# Side-chain swaps in an antibody against HigA

How does an antibody grip a surface where negative charges sit right beside greasy side chains? Covering the hydrophobic groups is favorable, but stripping water from a neighboring carboxylate has a cost. That is the problem posed by this site on a bacterial HigA family addiction module antidote protein.

Target sequence: MRQLQTVTGDNQHARRKDTPVHPGEILLEDFMKPLGITQYRLAKELHVYPRRVNEIVHGKRAITADTALRLARFLGTSPEVWMNLQAHYDLEVARDSVELQIREEVTPYSV

Starting antibody Fv: VH: QVQLQESGPGLVKPSQTLSLTCSFSGFSLSTIGIAVGWIRQPSGKGLEWLAYIDWKGEKDYNPSLKSRLTISKDTSKNQVSLKITSVTAADTAVYFCARRHYFILDYWGQGTLVTVSS VL: DIQMTQSTSSLSASVGDRVTITCRASQRLYNRLAWYQQKPGKAVKLLIYYTFFLQSGVPSRFSGSGSGTDYTLTISSLQQEDFATYFCQQWNSTPITFGQGTKLEIK

The predicted pose of the binder on its target:
Amino acid sequence: MRQLQTVTGDNQHARRKDTPVHPGEILLEDFMKPLGITQYRLAKELHVYPRRVNEIVHGKRAITADTALRLARFLGTSPEVWMNLQAHYDLEVARDSVELQIREEVTPYSV
Amino acid sequence: QVQLQESGPGLVKPSQTLSLTCSFSGFSLSTIGIAVGWIRQPSGKGLEWLAYIDWKGEKDYNPSLKSRLTISKDTSKNQVSLKITSVTAADTAVYFCARRHYFILDYWGQGTLVTVSS
Amino acid sequence: DIQMTQSTSSLSASVGDRVTITCRASQRLYNRLAWYQQKPGKAVKLLIYYTFFLQSGVPSRFSGSGSGTDYTLTISSLQQEDFATYFCQQWNSTPITFGQGTKLEIK
Repeated sequence: MRQLQTVTGDNQHARRKDTPVHPGEILLEDFMKPLGITQYRLAKELHVYPRRVNEIVHGKRAITADTALRLARFLGTSPEVWMNLQAHYDLEVARDSVELQIREEVTPYSV
Repeated sequence: QVQLQESGPGLVKPSQTLSLTCSFSGFSLSTIGIAVGWIRQPSGKGLEWLAYIDWKGEKDYNPSLKSRLTISKDTSKNQVSLKITSVTAADTAVYFCARRHYFILDYWGQGTLVTVSS
Repeated sequence: DIQMTQSTSSLSASVGDRVTITCRASQRLYNRLAWYQQKPGKAVKLLIYYTFFLQSGVPSRFSGSGSGTDYTLTISSLQQEDFATYFCQQWNSTPITFGQGTKLEIK
């Protein structure tokens, strides 16, 4: 039975609605848990140190292209699934933290 | 070239059991992360998920219909079957089978109409 | 169960129009939302998964947006082949559920 669970840090530190979802949470909740794959087994199958997997699923490490290719090979996804999730997360975090500063500092190109 | 095709009886009388078969090609139900499921659509209405069976043989049913549903697979024949017992006019619909890859319903069949009528 | 609502059952539009179709969930979905295109007698086609990402082979004029409970499918310049019914679908919890659909008709 596939479990569909909330994976965000919504109840951590009283975070606001629309907290960006880290791709590691998607990996854990939508792939590893439904497959019954532990962090240790995933690290073994990906040929990476367990610390890399642990940091990804806890939102402390980005999914790089190298990791995306390993995940795609093992899980049978495209690597773009992982890169899209990471890129979207990175932009949402940046919008929440630095977008106003950037709008003040950087002038749009004009001819 | 993933393809799925539904087959069913066309017409079923009330109180009988409706049997549907999904035949597919271009993938194996033994592949990790793969499931095949059934979705139906009554005329002019929305889609309703009925059941999945995954590569491990684990079954998942819509709770509102669970007592009447049985899903099964034959991996060697690339087939998934659904039975719905004690049918009524409310079971008249187009029945789709679809592949679920993890959580994504990425390929669907054309659907087959089943009419429940006396 | 999570109820999915598409408040507009039918839209009329012309080729070239920008069209938006909305979908509201009864609970937060955490972006676990997909969009589908349905034409009579044809296989249903996946357009968008995880709210934002185009399925392979889907034209770039389609895009998805939203968060929380509110989600939108946009067609930036409507083409003749885009006249169809569009459904949203959530997979945040079991059972998976669909919106009732929005039929996009030629004006």

Every structure and binding effect described here is computed, and none has been measured at the bench. Numbering runs sequentially along each chain. Antibody residues are marked heavy or light, and the rest belong to the target.

At the start, the heavy chain covers a hydrophobic patch around Phe31, Leu35 and Leu75, while the light chain reaches Asp10, Ile26, Asp30 and the helix bearing His88. Each candidate makes one swap in the working design, the best variant so far.

## Heavy Glu58→Ser

Heavy Glu58, in CDR-H2, only grazes the target's Met1. Serine leaves predicted binding about the same and is not kept. The pose shifts and the shorter side chain finds no lasting partner, suggesting that this position contributes little.

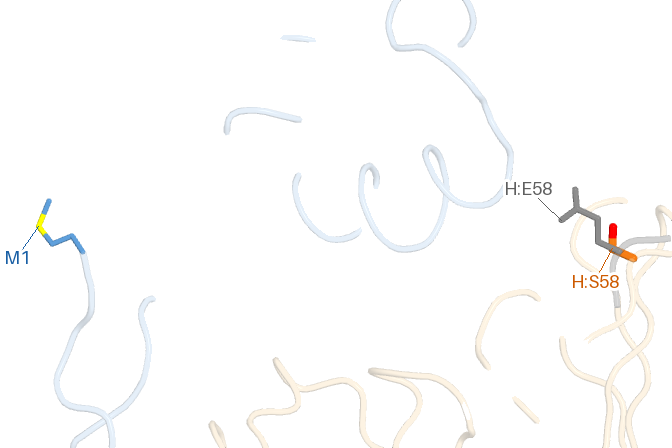
Heavy Glu58→Ser near target Met1, with the old side chain in gray, the new one in orange and the target in blue. Throughout, dashed lines are the polar contacts of just the one model drawn; the text follows the consensus of the predictions, so the two can differ.

## Heavy Phe103→Glu

In CDR-H3, heavy Phe103 rests against Asp30 and Phe31. Replacing it with glutamate is predicted to strengthen binding, and this candidate becomes the working design.

The glutamate touches only Asp30, an odd partner for another acid. But the pose shifts: light Arg32 gains a salt bridge to Glu25 and packs against Asp30, while light Trp91 gains a hydrogen bond to Asp30. The benefit probably comes from these contacts elsewhere.

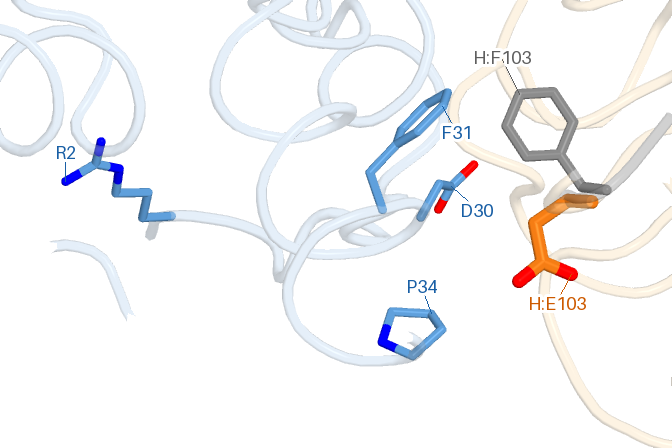
Heavy Phe103→Glu beside target Asp30, Phe31 and Pro34.

## Light Asn92→Tyr

Light Asn92, in CDR-L3, has no consistent contact with the target. The tyrosine candidate ranks about level, so asparagine stays. Although the pose moves, the ring also finds nothing to hold.

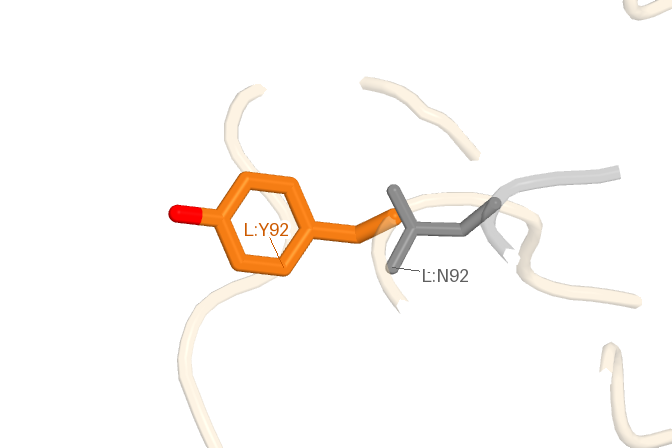
Light Asn92→Tyr, with no target residue near enough to draw.

## Light Tyr30→Arg

Light Tyr30, in CDR-L1, starts out against Asp10 but in the working design just brushes Val21 and Ile26. With arginine here, the modelled interface improves, and the swap is carried forward. The pose adjusts and the new side chain forms a salt bridge with Glu25. That charge pair likely outweighs the packing that light Arg32 loses against Asp30.

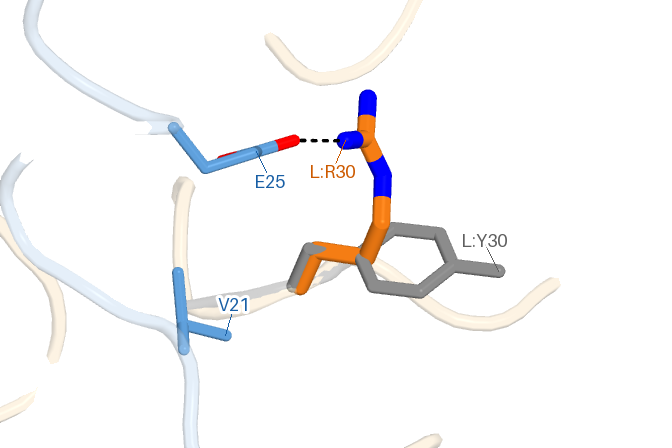
Light Tyr30→Arg with target Val21 and Glu25.

## Heavy Tyr102→Phe

Heavy Tyr102, in CDR-H3, nestles among Phe31, Leu35, Leu75 and Thr77 and hydrogen-bonds to the Leu75 backbone. Removing its hydroxyl makes little difference to predicted binding, and the working design keeps tyrosine. Phenylalanine gives up the hydrogen bond and Thr77 but still touches the three hydrophobic residues, so the ring appears to do most of the work.

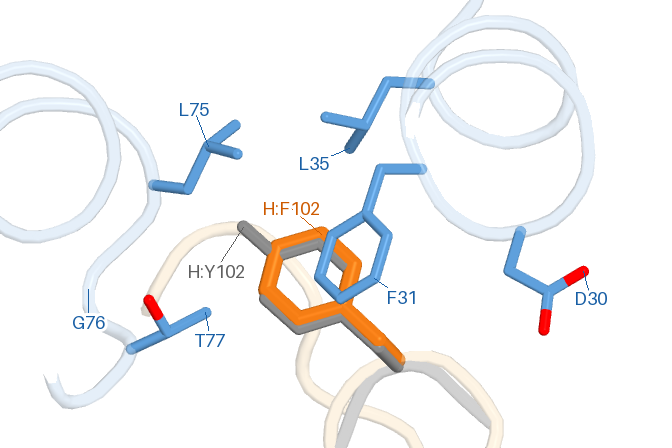
Heavy Tyr102→Phe among target Phe31, Leu35, Leu75 and Thr77.

## Light Arg32→Tyr

From CDR-L1, light Arg32 makes salt bridges to both Glu25 and Asp30. Predicted binding is far weaker with tyrosine, and the swap is dropped. The ring lies against Ile26, but both bridges vanish. Heavy Glu103 and light Trp91 also lose their contacts with Asp30, and light Asn31 leaves Val21. The arginine seems to support a wider network.

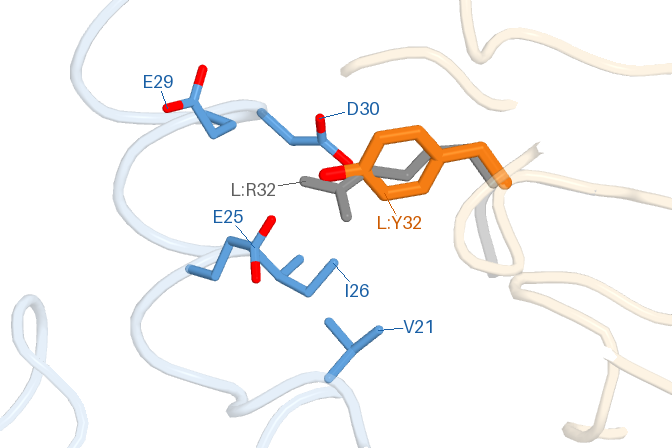
Light Arg32→Tyr near target Glu25, Ile26 and Asp30.

## Light Arg32→Leu

Leucine puts a compact hydrophobic group in place of the same doubly bridging arginine. This candidate ranks far lower and is set aside. In a shifted pose, leucine only skims Ile26 and Asp30, and light Tyr50 loses its hydrogen bond to Asp30. Light Arg30 picks up a salt bridge to that acid, apparently too little to compensate.

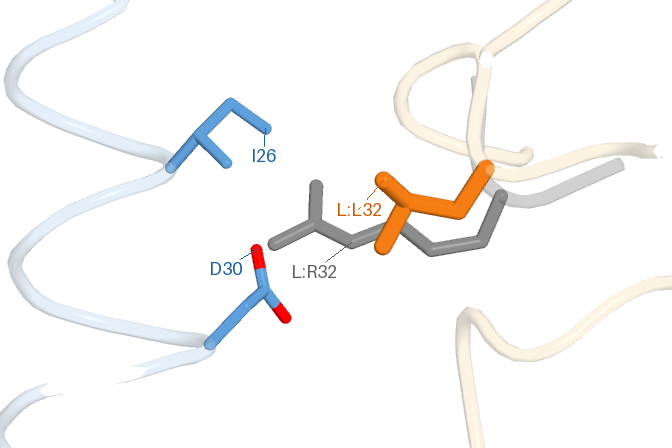
Light Arg32→Leu by target Ile26 and Asp30, with the old binder overlaid on the new pose.

## Light Tyr50→Phe

Light Tyr50, in CDR-L2, touches Ile26 and Leu85 and hydrogen-bonds to Asp30. The phenylalanine version is predicted to bind worse, so tyrosine remains. Of those contacts only Ile26 survives, and packing by heavy Glu103 and light Asn31 is lost too. This hydroxyl may matter more than the one on heavy Tyr102 because it satisfies a charged group at the interface.

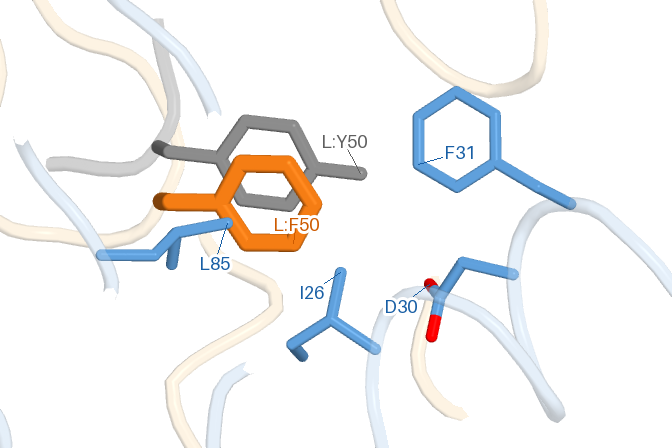
Light Tyr50→Phe with target Ile26, Asp30 and Leu85.

## Light Arg28→His

Light Arg28, in CDR-L1, now lies against Asp18 in a target loop and forms a salt bridge with it. Histidine leaves the ranking essentially unchanged and is not adopted. It keeps the packing and hydrogen-bonds to Asp18, which may be an adequate substitute for the bridge.

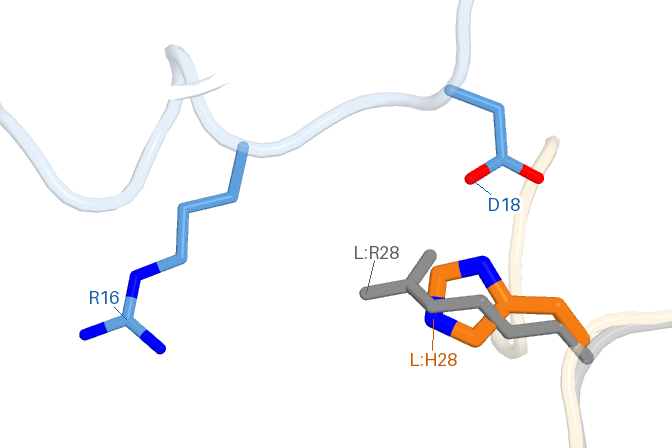
Light Arg28→His beside target Arg16 and Asp18.

## Light Arg32→Phe

This swap exchanges the arginine that pairs with Glu25 and Asp30 for a nonpolar ring. The modelled interface deteriorates sharply, and arginine stays. Phenylalanine settles on Ile26 as the pose moves. Light Tyr49 gains a hydrogen bond to Asn84, but light Tyr50 loses its bond to Asp30. Tyrosine, leucine and phenylalanine all lack a positive charge, the likeliest reason they fare alike.

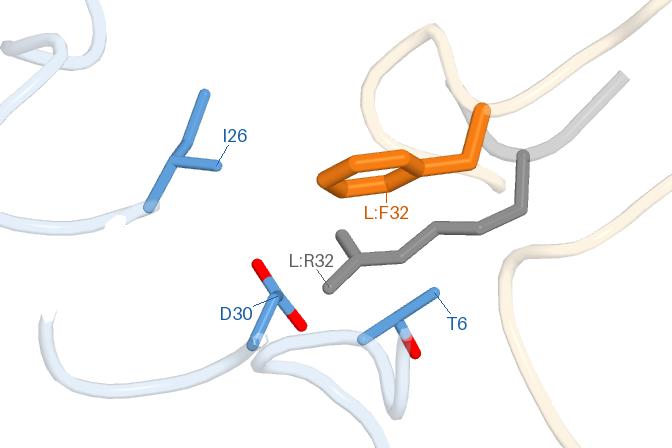
Light Arg32→Phe near target Thr6, Ile26 and Asp30, with the old binder overlaid on the new pose.

## Light Arg30→Leu

Light Arg30 holds a salt bridge to Glu25. Changing it to leucine is predicted to weaken binding, so the working design stands. The pose shifts, leucine makes only glancing contact with Val21 and Glu25, and light Asn31 slips off Val21. Hydrophobic bulk seems a poor replacement for the charge pair.

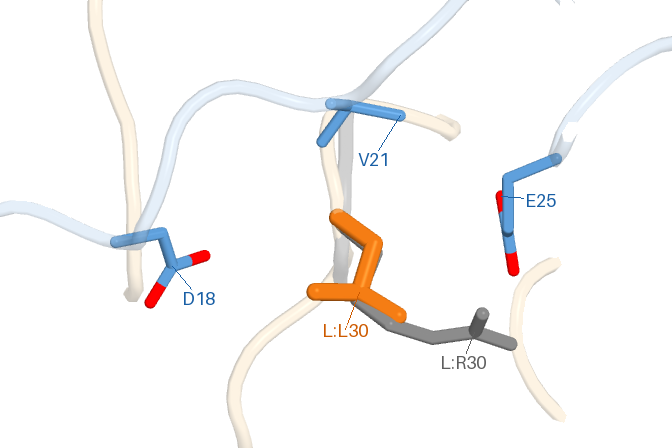
Light Arg30→Leu with target Asp18, Val21 and Glu25.

## Light Asn31→Arg

Light Asn31 sits between two CDR-L1 arginines and leans on Val21. A candidate with arginine here too ranks lower and is not kept. The new side chain retains Val21 and adds a salt bridge to Glu92, so the contacts do not explain the result.

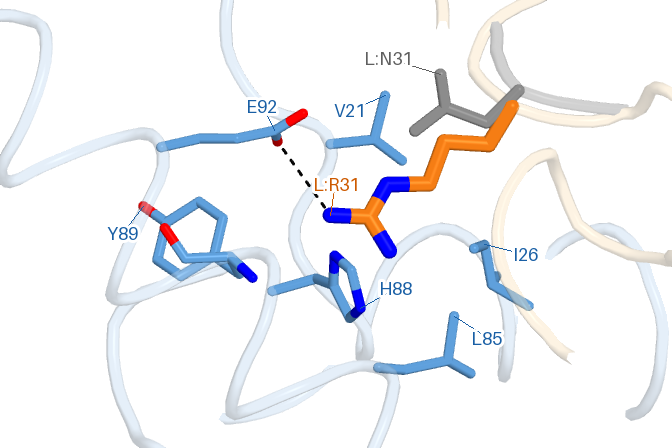
Light Asn31→Arg among target Val21, His88, Tyr89 and Glu92.

## Light Arg30→Gly

Glycine removes the side chain with which light Arg30 reaches Glu25. Predicted binding is weaker, and arginine is retained. Glycine scarcely meets Val21 and Ile26, though light Arg32 regains packing against Asp30. As with leucine, the missing salt bridge is the probable cause.

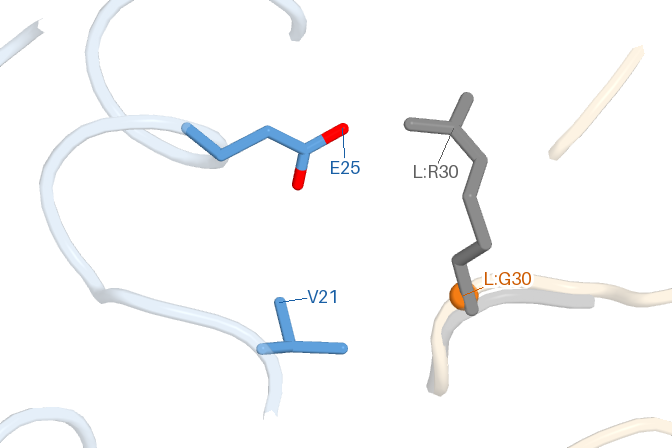
Light Arg30→Gly near target Val21 and Glu25.

## Light Asn92→Tyr, with light Arg30 present

Light Asn92 still has no regular partner, but the working design has acquired light Arg30 since tyrosine was first tried here. This time the candidate is predicted to bind better, and it becomes the working design.

The tyrosine again makes no sustained target contact, while light Arg32 gains packing against Glu25. An indirect effect is plausible, but that same packing appears with heavy Phe102 and light His28 without a better ranking, so the contacts leave the reason open.

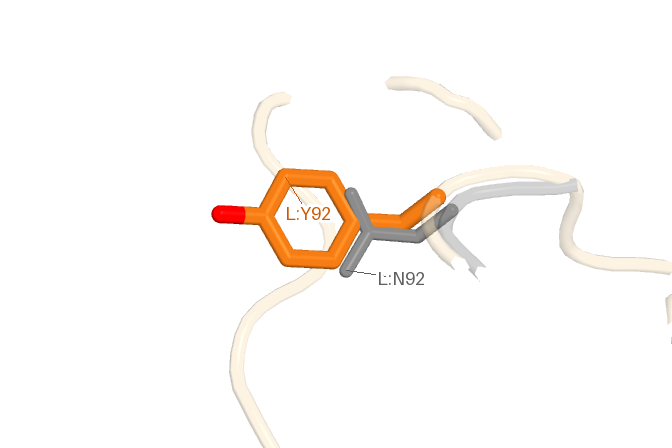
Light Asn92→Tyr, with no target residue within drawing distance.

## Heavy Glu103→Asp

Heavy Glu103 rests on Asp30, and aspartate shortens it by one carbon. The two versions rank about equally, so glutamate stays. The aspartate puts its negative charge close to Asp30, and light Trp91 loses its hydrogen bond there. Both changes look unfavorable, and the contacts do not reveal why the ranking holds.

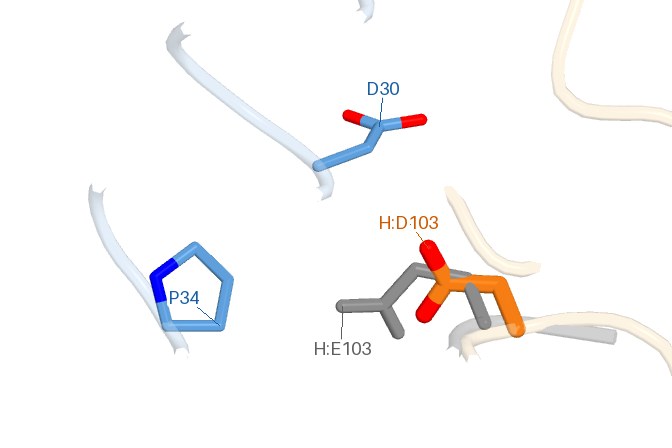
Heavy Glu103→Asp beside target Asp30 and Pro34.

## The resulting design

The best design overall carries heavy Phe103→Glu + light Tyr30→Arg + light Asn92→Tyr. It ranks far higher than the start, and its interface is predicted with confidence.

Final sequence: VH: QVQLQESGPGLVKPSQTLSLTCSFSGFSLSTIGIAVGWIRQPSGKGLEWLAYIDWKGEKDYNPSLKSRLTISKDTSKNQVSLKITSVTAADTAVYFCARRHYEILDYWGQGTLVTVSS VL: DIQMTQSTSSLSASVGDRVTITCRASQRLRNRLAWYQQKPGKAVKLLIYYTFFLQSGVPSRFSGSGSGTDYTLTISSLQQEDFATYFCQQWYSTPITFGQGTKLEIK

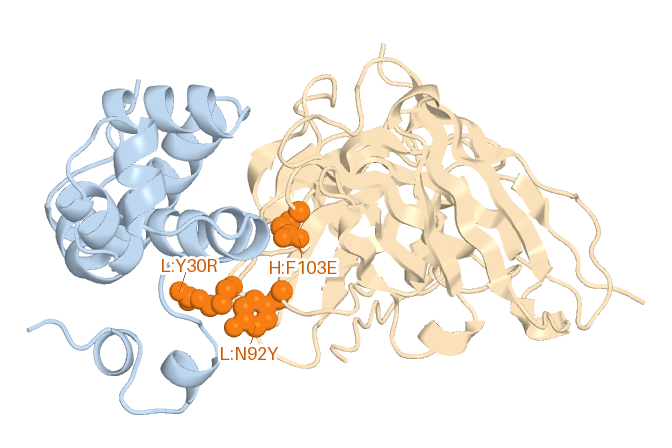
The whole complex, with the target in pale blue, the antibody in pale orange and the side chains that differ from the start as orange spheres.

## What this target wants

Above all, the predictions favor well-placed partners for Glu25 and Asp30. Light Arg32 bridges both, while light Tyr50 and light Trp91 donate hydrogen bonds to Asp30. Light Arg30 also pairs with Glu25, and in the final model it reaches Asp18 and the backbone of Thr19 and Pro20.

Around this charged core, the models place hydrophobic and aromatic side chains. Heavy position 102 covers Phe31, Leu35 and Leu75 with either tyrosine or phenylalanine. Heavy Ile32 and heavy Trp55 meet Leu35, and light Phe52 and light Phe53 meet His88, though no swap tests them. Heavy position 103 favors an acid over phenylalanine, and light position 92 favors tyrosine once light Arg30 is present, both probably through indirect effects.

The predictions argue against uncharged residues at light positions 30 and especially 32, and against removing the light Tyr50 hydroxyl. They also discourage adding positive charge indiscriminately: arginine at light position 31 gains a salt bridge and still ranks lower.